# Mutating a minibinder against DNA polymerase III subunit chi

The target was DNA polymerase III subunit chi from Chitinibacteraceae.

Target sequence: MSQPMASFYFNVANREQALCQLVDKAVKRRLAIGVITESETASRVIDRLLWEIPPTGFVPHCLAEGGCAALTPALIDHRMEKLGNRDVLFNWTPRMVPISQNLARVIEIIAHDDEPGRQAARQRVAQYKQAGYEVEYTDMAKLAQGGA

Starting binder: LEEIIKKAEKIIEETRNDPEAQVERLKKLMDEVRKEDPDLVHIIHIVVYEYLVNPPKSKKRIERLKRKMLKLLRQ

Computed backbone of the complex, before any changes:
């Protein structure tokens, strides 16, 4: 793989719902998924959200310290080293995800009604480009119109 | 373990035409497992998910998965 991708999904109405939907799609494609968070507490919130939010989702997930982590397609941790080699990382931190040789894609989800978050995301775009990522944008409002 | 898988199979069959009900009942089953044995719930979740998304043409594949997971529990 020549260059990892940082995919920014913007104009998102519900950030948590988008996370759960995108994780579910990636697991159905048999990808190894990680969600990088700010803290152990934040990781437990995401663990609960993946269980609770998708009405038709039944995705196996666990905290990276769980006993079945080696068999679980979606892992959640605040420490990059605990997530291991993931095909895709969802960034649930305010910081750029560090580049890794085995990481093909980082996913960023940006809510439409969060002006500080949008401004912070622009800073992360510059950081990803400087680190060697290619940056891709998806307008979730237009995706719903065009993807139907 | 085997009794839990039988319950999951019954739920899947009974809700074949109602995906939202299927997930709701399977989540309830996992909540019951989590309450009784939190260490087993993740293994059972993975086994049931594989059964759901790739219905067995051979039960041997599911049995191999169960054996691998039981080995992980023994450490």
């Amino acid at each position: 793989m020549s260059q990892p991708m940082a995919s920014f999904y913007f104009n998102v109405a519900n950030r948590e719902q988008a996370l759960c939907q995108l994780v579910d799609k990636a697991v159905k494609r048999r990808l190894a998924i990680g969600v990088i968070t700010e803290s152990e507490t934040a990781s437990r919130v995401i663990d609960r959200l993946l269980w609770e939010i998708p009405p038709t989702g039944f995705v196996p997930h666990c905290l990276a310290e769980g006993g079945c982590a080696a068999l679980t397609p979606a892992l959640i941790d605040h420490r990059m080293e605990k997530l291991g080699n993931r095909d895709v990382l969802f960034n649930w931190t305010p910081r750029m995800v560090p580049i890794s040789q085995n990481l093909a894609r980082v996913i960023e989800i940006i809510a439409h009604d969060d002006e500080p978050g949008r401004q912070a995301a622009r800073q992360r775009v510059a950081q990803y480009k400087q680190a060697g990522y290619e940056v891709e944008y998806t307008d979730m409002a237009k995706l719903a119109q065009g993807g139907a | 373990l085997e009794e839990i898988i039988k319950k999951a199979e019954k739920i899947i069959e009974e809700t074949r035409n109602d995906p939202e009900a299927q997930v709701e009942r399977l989540k309830k089953l996992m909540d019951e497992v989590r309450k009784e044995d939190p260490d087993l719930v993740h293994i059972i979740h993975i086994v049931v998910y594989e059964y759901l998304v790739n219905p067995p043409k051979s039960k041997k594949r599911i049995e191999r998965l169960k054996r691998k997971m039981l080995k992980l529990l023994r450490q």

All structures and binding outcomes described here were computed, not measured.

## Mutation to Arg23

Introduced into the starting binder, our first reference, arginine in place of Val23 produced a loss in predicted binding. Valine, on helix 2, had rested against target Thr56 and Gly57. The mutant could not be placed reliably, leaving no new contacts to explain the loss.

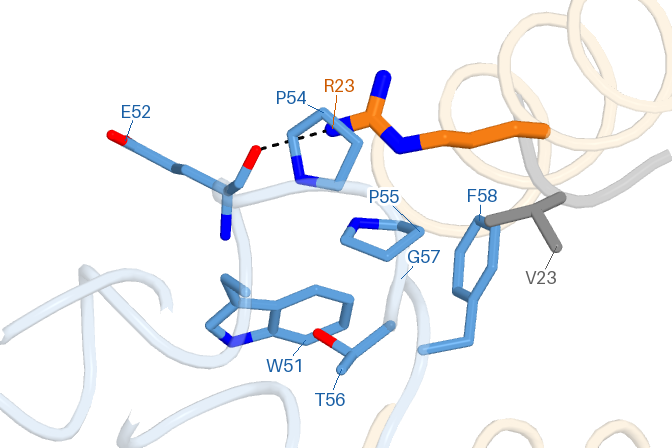
Arginine (orange) in place of Val23 (gray), with target residues in blue, including Thr56, Gly57 and Phe58. Here and below, any dashes link polar atoms that lie close in one sampled model; a bond that most other predictions lack is treated as absent in the text.

## Mutations to Trp27, Asp42, Tyr45 and Glu49

What tryptophan in place of Lys27, aspartate in place of His42, tyrosine in place of His45 and glutamate in place of Tyr49 did was reduce predicted binding. Three of the original residues had touched target Phe58, so disrupting that patch may explain why no dependable complex emerged.

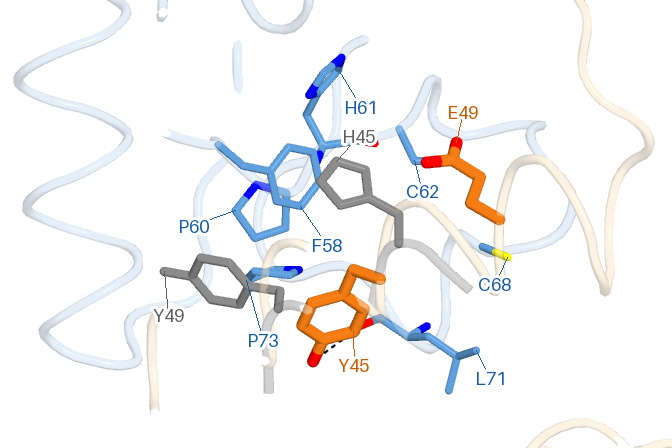
Tyrosine in place of His45 and glutamate in place of Tyr49, with target Phe58, Pro60 and His61.

## Mutations to Arg23, Lys42, Asn45 and Phe54

With arginine in place of Val23, lysine in place of His42, asparagine in place of His45 and phenylalanine in place of Asn54, predicted binding surpassed that of the reference.

On helix 3, His42 had lain against target Cys62 and Cys68; the longer, positive lysine formed a salt bridge with target Asp47 and hydrogen bonds with His61. Binder Asn45 kept histidine's hydrogen bond to the target backbone at Phe58 and added one at Val59. In a binder loop, Phe54 met target Lys28 and Arg30, where asparagine had made no lasting contact. All four were carried forward, though none could be credited alone.

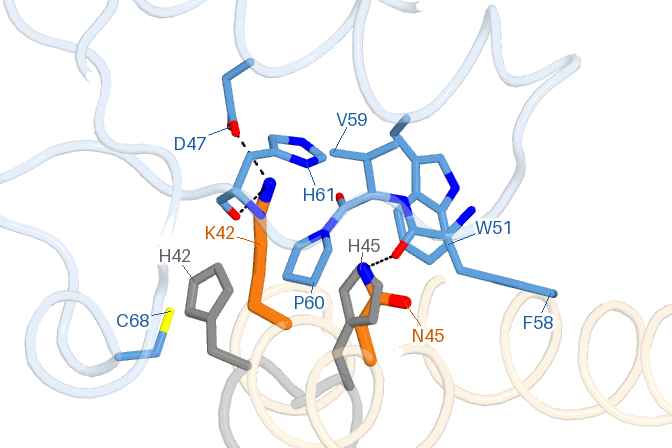
Asparagine in place of His45 and lysine in place of His42, with target Asp47, Phe58, Val59 and His61.

## Mutations to Tyr29 and Ala41

Introduced into the new reference, tyrosine in place of Leu29 and alanine in place of Val41 produced a gain in modelled binding. Neither residue at position 29 engaged the target steadily. Alanine, like valine, touched target Trp51, and binder Lys27 regained a hydrogen bond to that residue's backbone, perhaps reflecting a closer fit. Both mutations were kept.

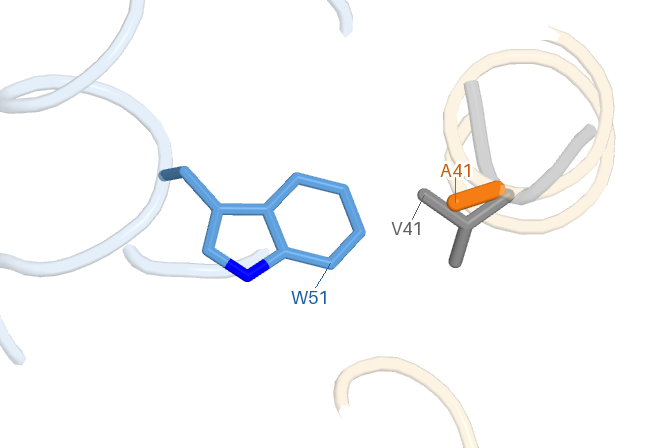
Alanine in place of Val41, with target Trp51.

## Mutations to Gly27, Leu34 and Arg42

What glycine in place of Lys27, leucine in place of Arg34 and arginine in place of Lys42 did was sharply reduce predicted binding. Leu34 still touched target Trp51, and Arg42 still paired with target Asp47. Glycine, however, gave up lysine's packing and hydrogen bond with Trp51, a plausible source of the loss.

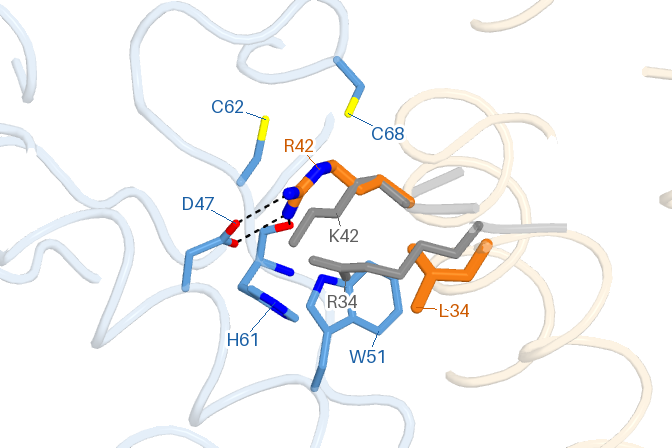
Arginine in place of Lys42 and leucine in place of Arg34, with target Asp47, Trp51 and His61.

## Mutations to Ile41 and Ile72

With isoleucine in place of both Ala41 and Leu72, computed binding trailed that of the reference. The positions kept their respective target partners, Trp51 and Leu71, but binder Arg23 and Val48 came away from target Phe58. Isoleucine branches close to the backbone and may have shifted the fit.

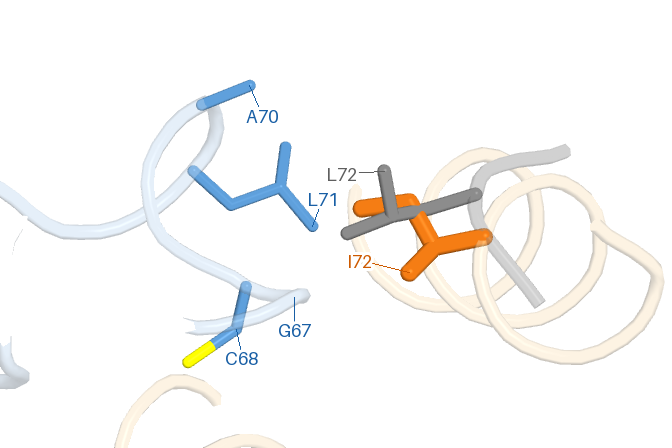
Isoleucine in place of Leu72, with target Cys68, Ala70 and Leu71.

## Mutations to Asp26, Ser41, Val46 and Asp50

Introduced together, aspartate in place of both Leu26 and Glu50, serine in place of Ala41 and valine in place of Ile46 produced a large loss in predicted binding. No reliable binding mode was found. Leu26 had covered target Phe58 and Glu50 had paired with target Arg30, so a charge on a nonpolar patch and a shorter acid were both suspects.

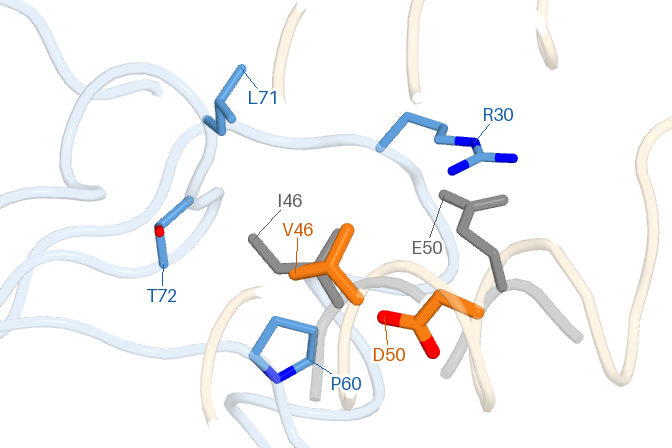
Valine in place of Ile46 and aspartate in place of Glu50, overlaid on the reference pose, with target Arg30, Pro60 and Leu71.

## Mutations to Arg42, Lys50, Asn61 and Phe72

What arginine in place of Lys42, lysine in place of Glu50, asparagine in place of Arg61 and phenylalanine in place of Leu72 did was greatly reduce expected binding. The mutant's placement was uncertain. Reversing the charge at binder position 50 may have turned attraction to target Arg30 into repulsion.

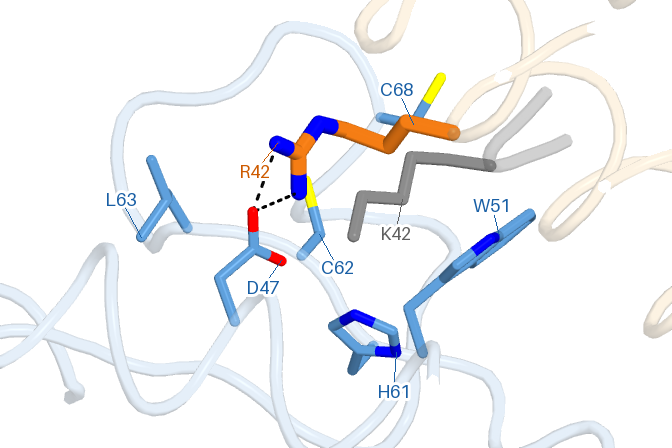
Arginine in place of Lys42, with target Asp47, Trp51 and His61.

## Mutations to Glu43, Val49 and Leu69

With glutamate in place of Ile43, valine in place of Tyr49 and leucine in place of Met69, predicted binding fell far behind that of the reference. Tyrosine had hydrogen-bonded to target Asp24 and spanned Val27, Phe58, Val59 and Pro60. Valine probably lacked that reach, but without a trustworthy complex the cause stayed open.

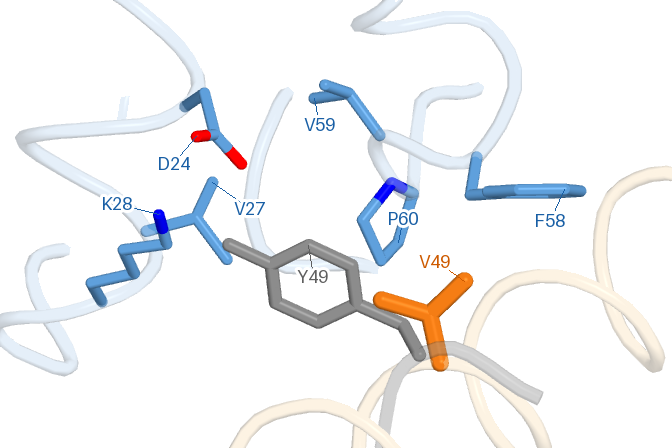
Valine in place of Tyr49, overlaid on the reference pose, with target Asp24, Val27, Phe58 and Pro60.

## Mutation to Asn27

Introduced into the reference, asparagine in place of Lys27 produced a large loss in computed binding. Asparagine touched target Phe58 but lost lysine's packing and backbone hydrogen bond at target Trp51. This single mutation suggested that the site suited lysine's long hydrocarbon stem and hydrogen-bonding tip.

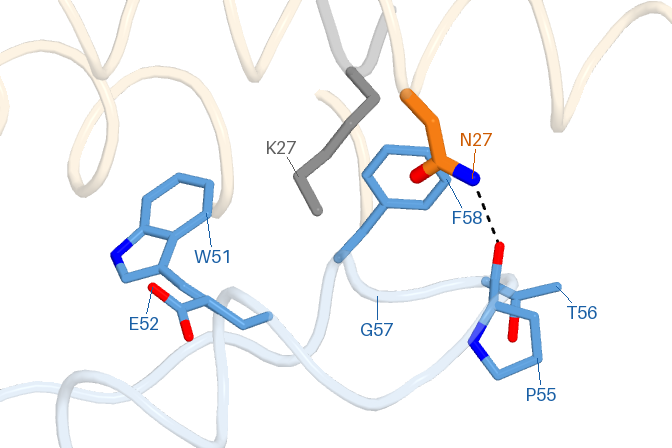
Asparagine in place of Lys27, with target Trp51, Gly57 and Phe58.

## Mutation to Gly43

What glycine in place of Ile43 did, basically, was boost predicted binding. Both residues only grazed target Cys68, but their neighbours' contacts changed: binder Asp39 gained a hydrogen bond to the backbone of target Gly67, and binder Ile46 reached target Thr72, while some other contacts lapsed. Removing bulk may have let helix 3 settle differently. This mutant became the reference.

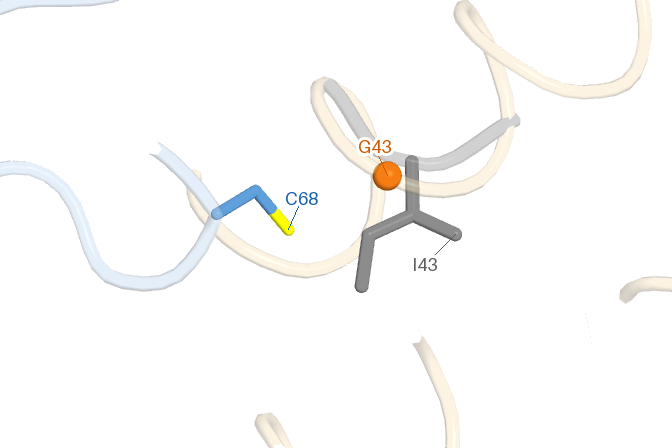
Glycine in place of Ile43, with target Cys68.

## Mutation to Val41

With valine back in place of Ala41, modelled binding trailed that of the reference. Either residue touched target Trp51, but with valine, binder Lys27 and Asp39 lost hydrogen bonds to the target backbone at Gly57 and Gly67. The reversion isolated alanine's benefit and suggested that room here was limited.

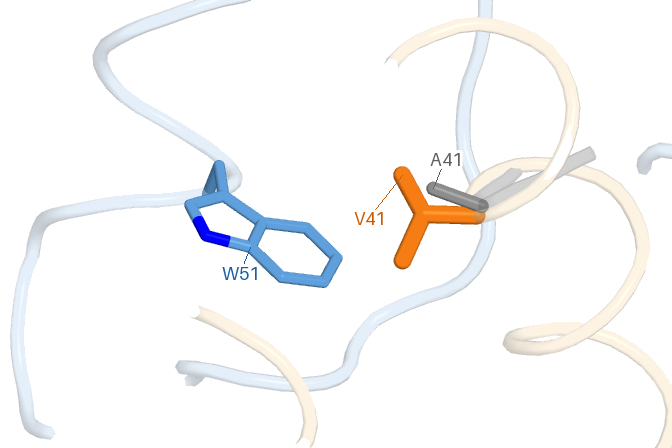
Valine in place of Ala41, with target Trp51.

## Mutations to Leu30, His49 and Leu69

Introduced into the reference, leucine in place of both Met30 and Met69 and histidine in place of Tyr49 produced a gain in predicted binding. Leu30 added target Phe58 to methionine's contact with Trp51, and Leu69, on helix 4, settled against target Leu71, which methionine had only brushed. Of tyrosine's target partners, histidine kept just Pro60. Better nonpolar packing may have outweighed that sacrifice, and all three were carried forward.

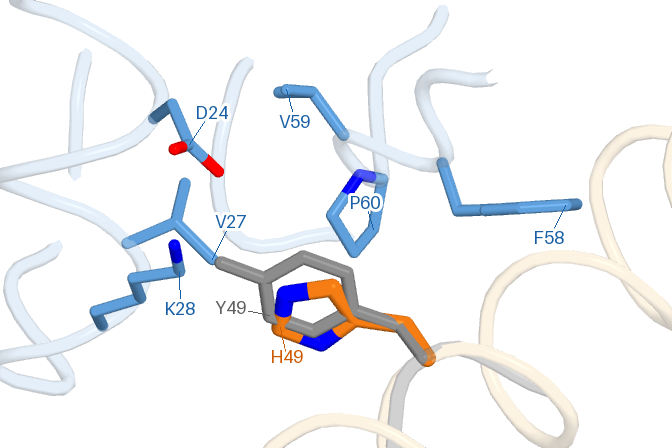
Histidine in place of Tyr49, with target Asp24, Phe58 and Pro60.

## Mutations to Val31, Gln54 and Trp68

What valine in place of Asp31, glutamine in place of Phe54 and tryptophan in place of Lys68 did was severely reduce predicted binding. Valine could not reproduce aspartate's hydrogen bond to target Trp51, and glutamine lost the ring's contacts with target Lys28 and Arg30. Either loss could have mattered; binder position 68 stayed against target Leu71.

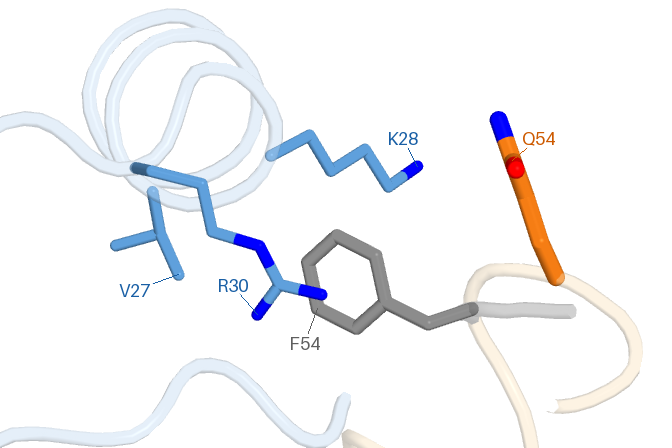
Glutamine in place of Phe54, with target Val27, Lys28 and Arg30.

## Mutations to Gln45, Trp49 and Ala69

With glutamine in place of Asn45, tryptophan in place of His49 and alanine in place of Leu69, expected binding trailed that of the reference. Tryptophan touched more of the target, but glutamine lost the backbone hydrogen bond to target Phe58, and alanine scarcely reached target Leu71. The broader ring apparently did not compensate.

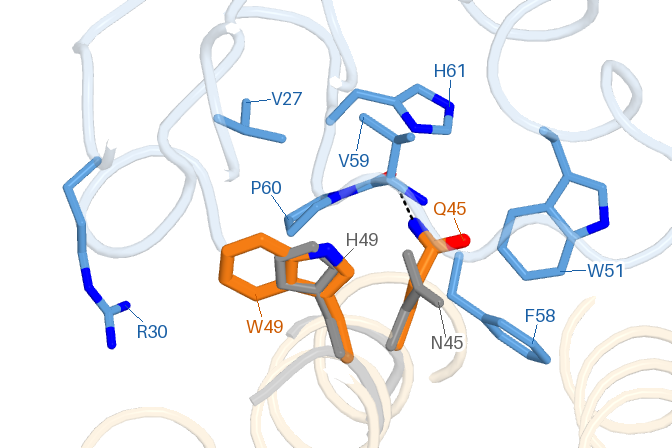
Glutamine in place of Asn45 and tryptophan in place of His49, with target Val27, Trp51, Phe58 and Pro60.

## Mutations to Lys2 and Lys16

Introduced into the reference, lysine in place of both Glu2 and Arg16 produced essentially no net change in predicted binding. These positions, in helix 1 and a loop, had no persistent target contact before or after. Neither mutation was kept.

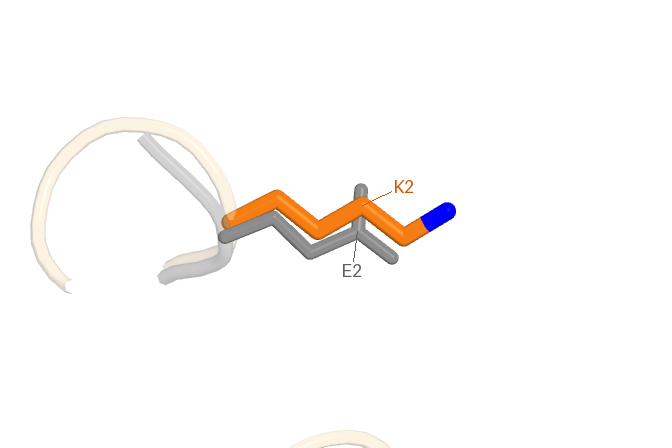
Lysine in place of Glu2, with no target residue near enough to draw.

## Mutations to Trp34, Met43, Ile45 and Val68

What tryptophan in place of Arg34, methionine in place of Gly43, isoleucine in place of Asn45 and valine in place of Lys68 did was sharply reduce computed binding. All four touched the target, but isoleucine could not make asparagine's hydrogen bonds to the target backbone, and binder Asp39 and Lys42 lost theirs too. Added packing seemed a poor substitute for those bonds.

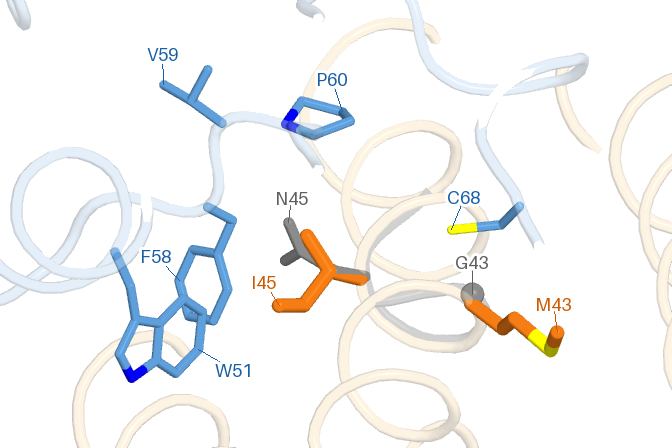
Isoleucine in place of Asn45 and methionine in place of Gly43, with target Trp51, Phe58, Val59 and Cys68.

## The resulting design

The best design was the mutant that added Leu30, His49 and Leu69 to the previously kept Arg23, Tyr29, Ala41, Lys42, Gly43, Asn45 and Phe54. Its interface was modelled with confidence, and its predicted binding far exceeded that of the starting binder.

Final binder: LEEIIKKAEKIIEETRNDPEAQRERLKKYLDEVRKEDPDLAKGINIVVHEYLVFPPKSKKRIERLKRKLLKLLRQ

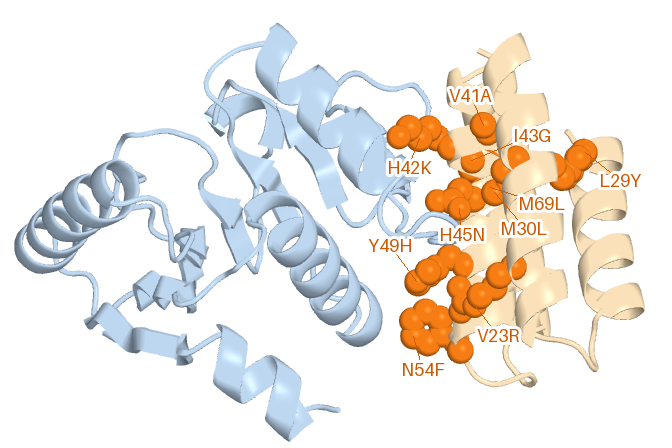
The final complex, with the target pale blue, the binder pale orange and side chains that differ from the start as orange spheres.

## What this target wants from a binder

The predictions favored surrounding target Trp51 and Phe58 with both nonpolar packing and hydrogen bonds. On the binder, Leu26, Leu30 and Val48 supplied packing, Asp31 a hydrogen bond, and the long Lys27 and compact Asn45 both. They also favored complementary charges, with binder Lys42 facing target Asp47 and binder Glu50 facing target Arg30. The binder's aromatic Phe54 lay against target Lys28 and Arg30, and its leucines at 69 and 72 covered target Leu71.

Single mutations gave the clearest support to Lys27 and to small residues at binder positions 41 and 43; the other preferences were inferred from contacts and combined changes. The predictions argued against shortening Lys27 or adding bulk at 41 or 43 and, more tentatively, against a charge at 26, a positive residue at 50, losing the ring at 54, or trading the hydrogen bonds of Asn45 for nonpolar contact.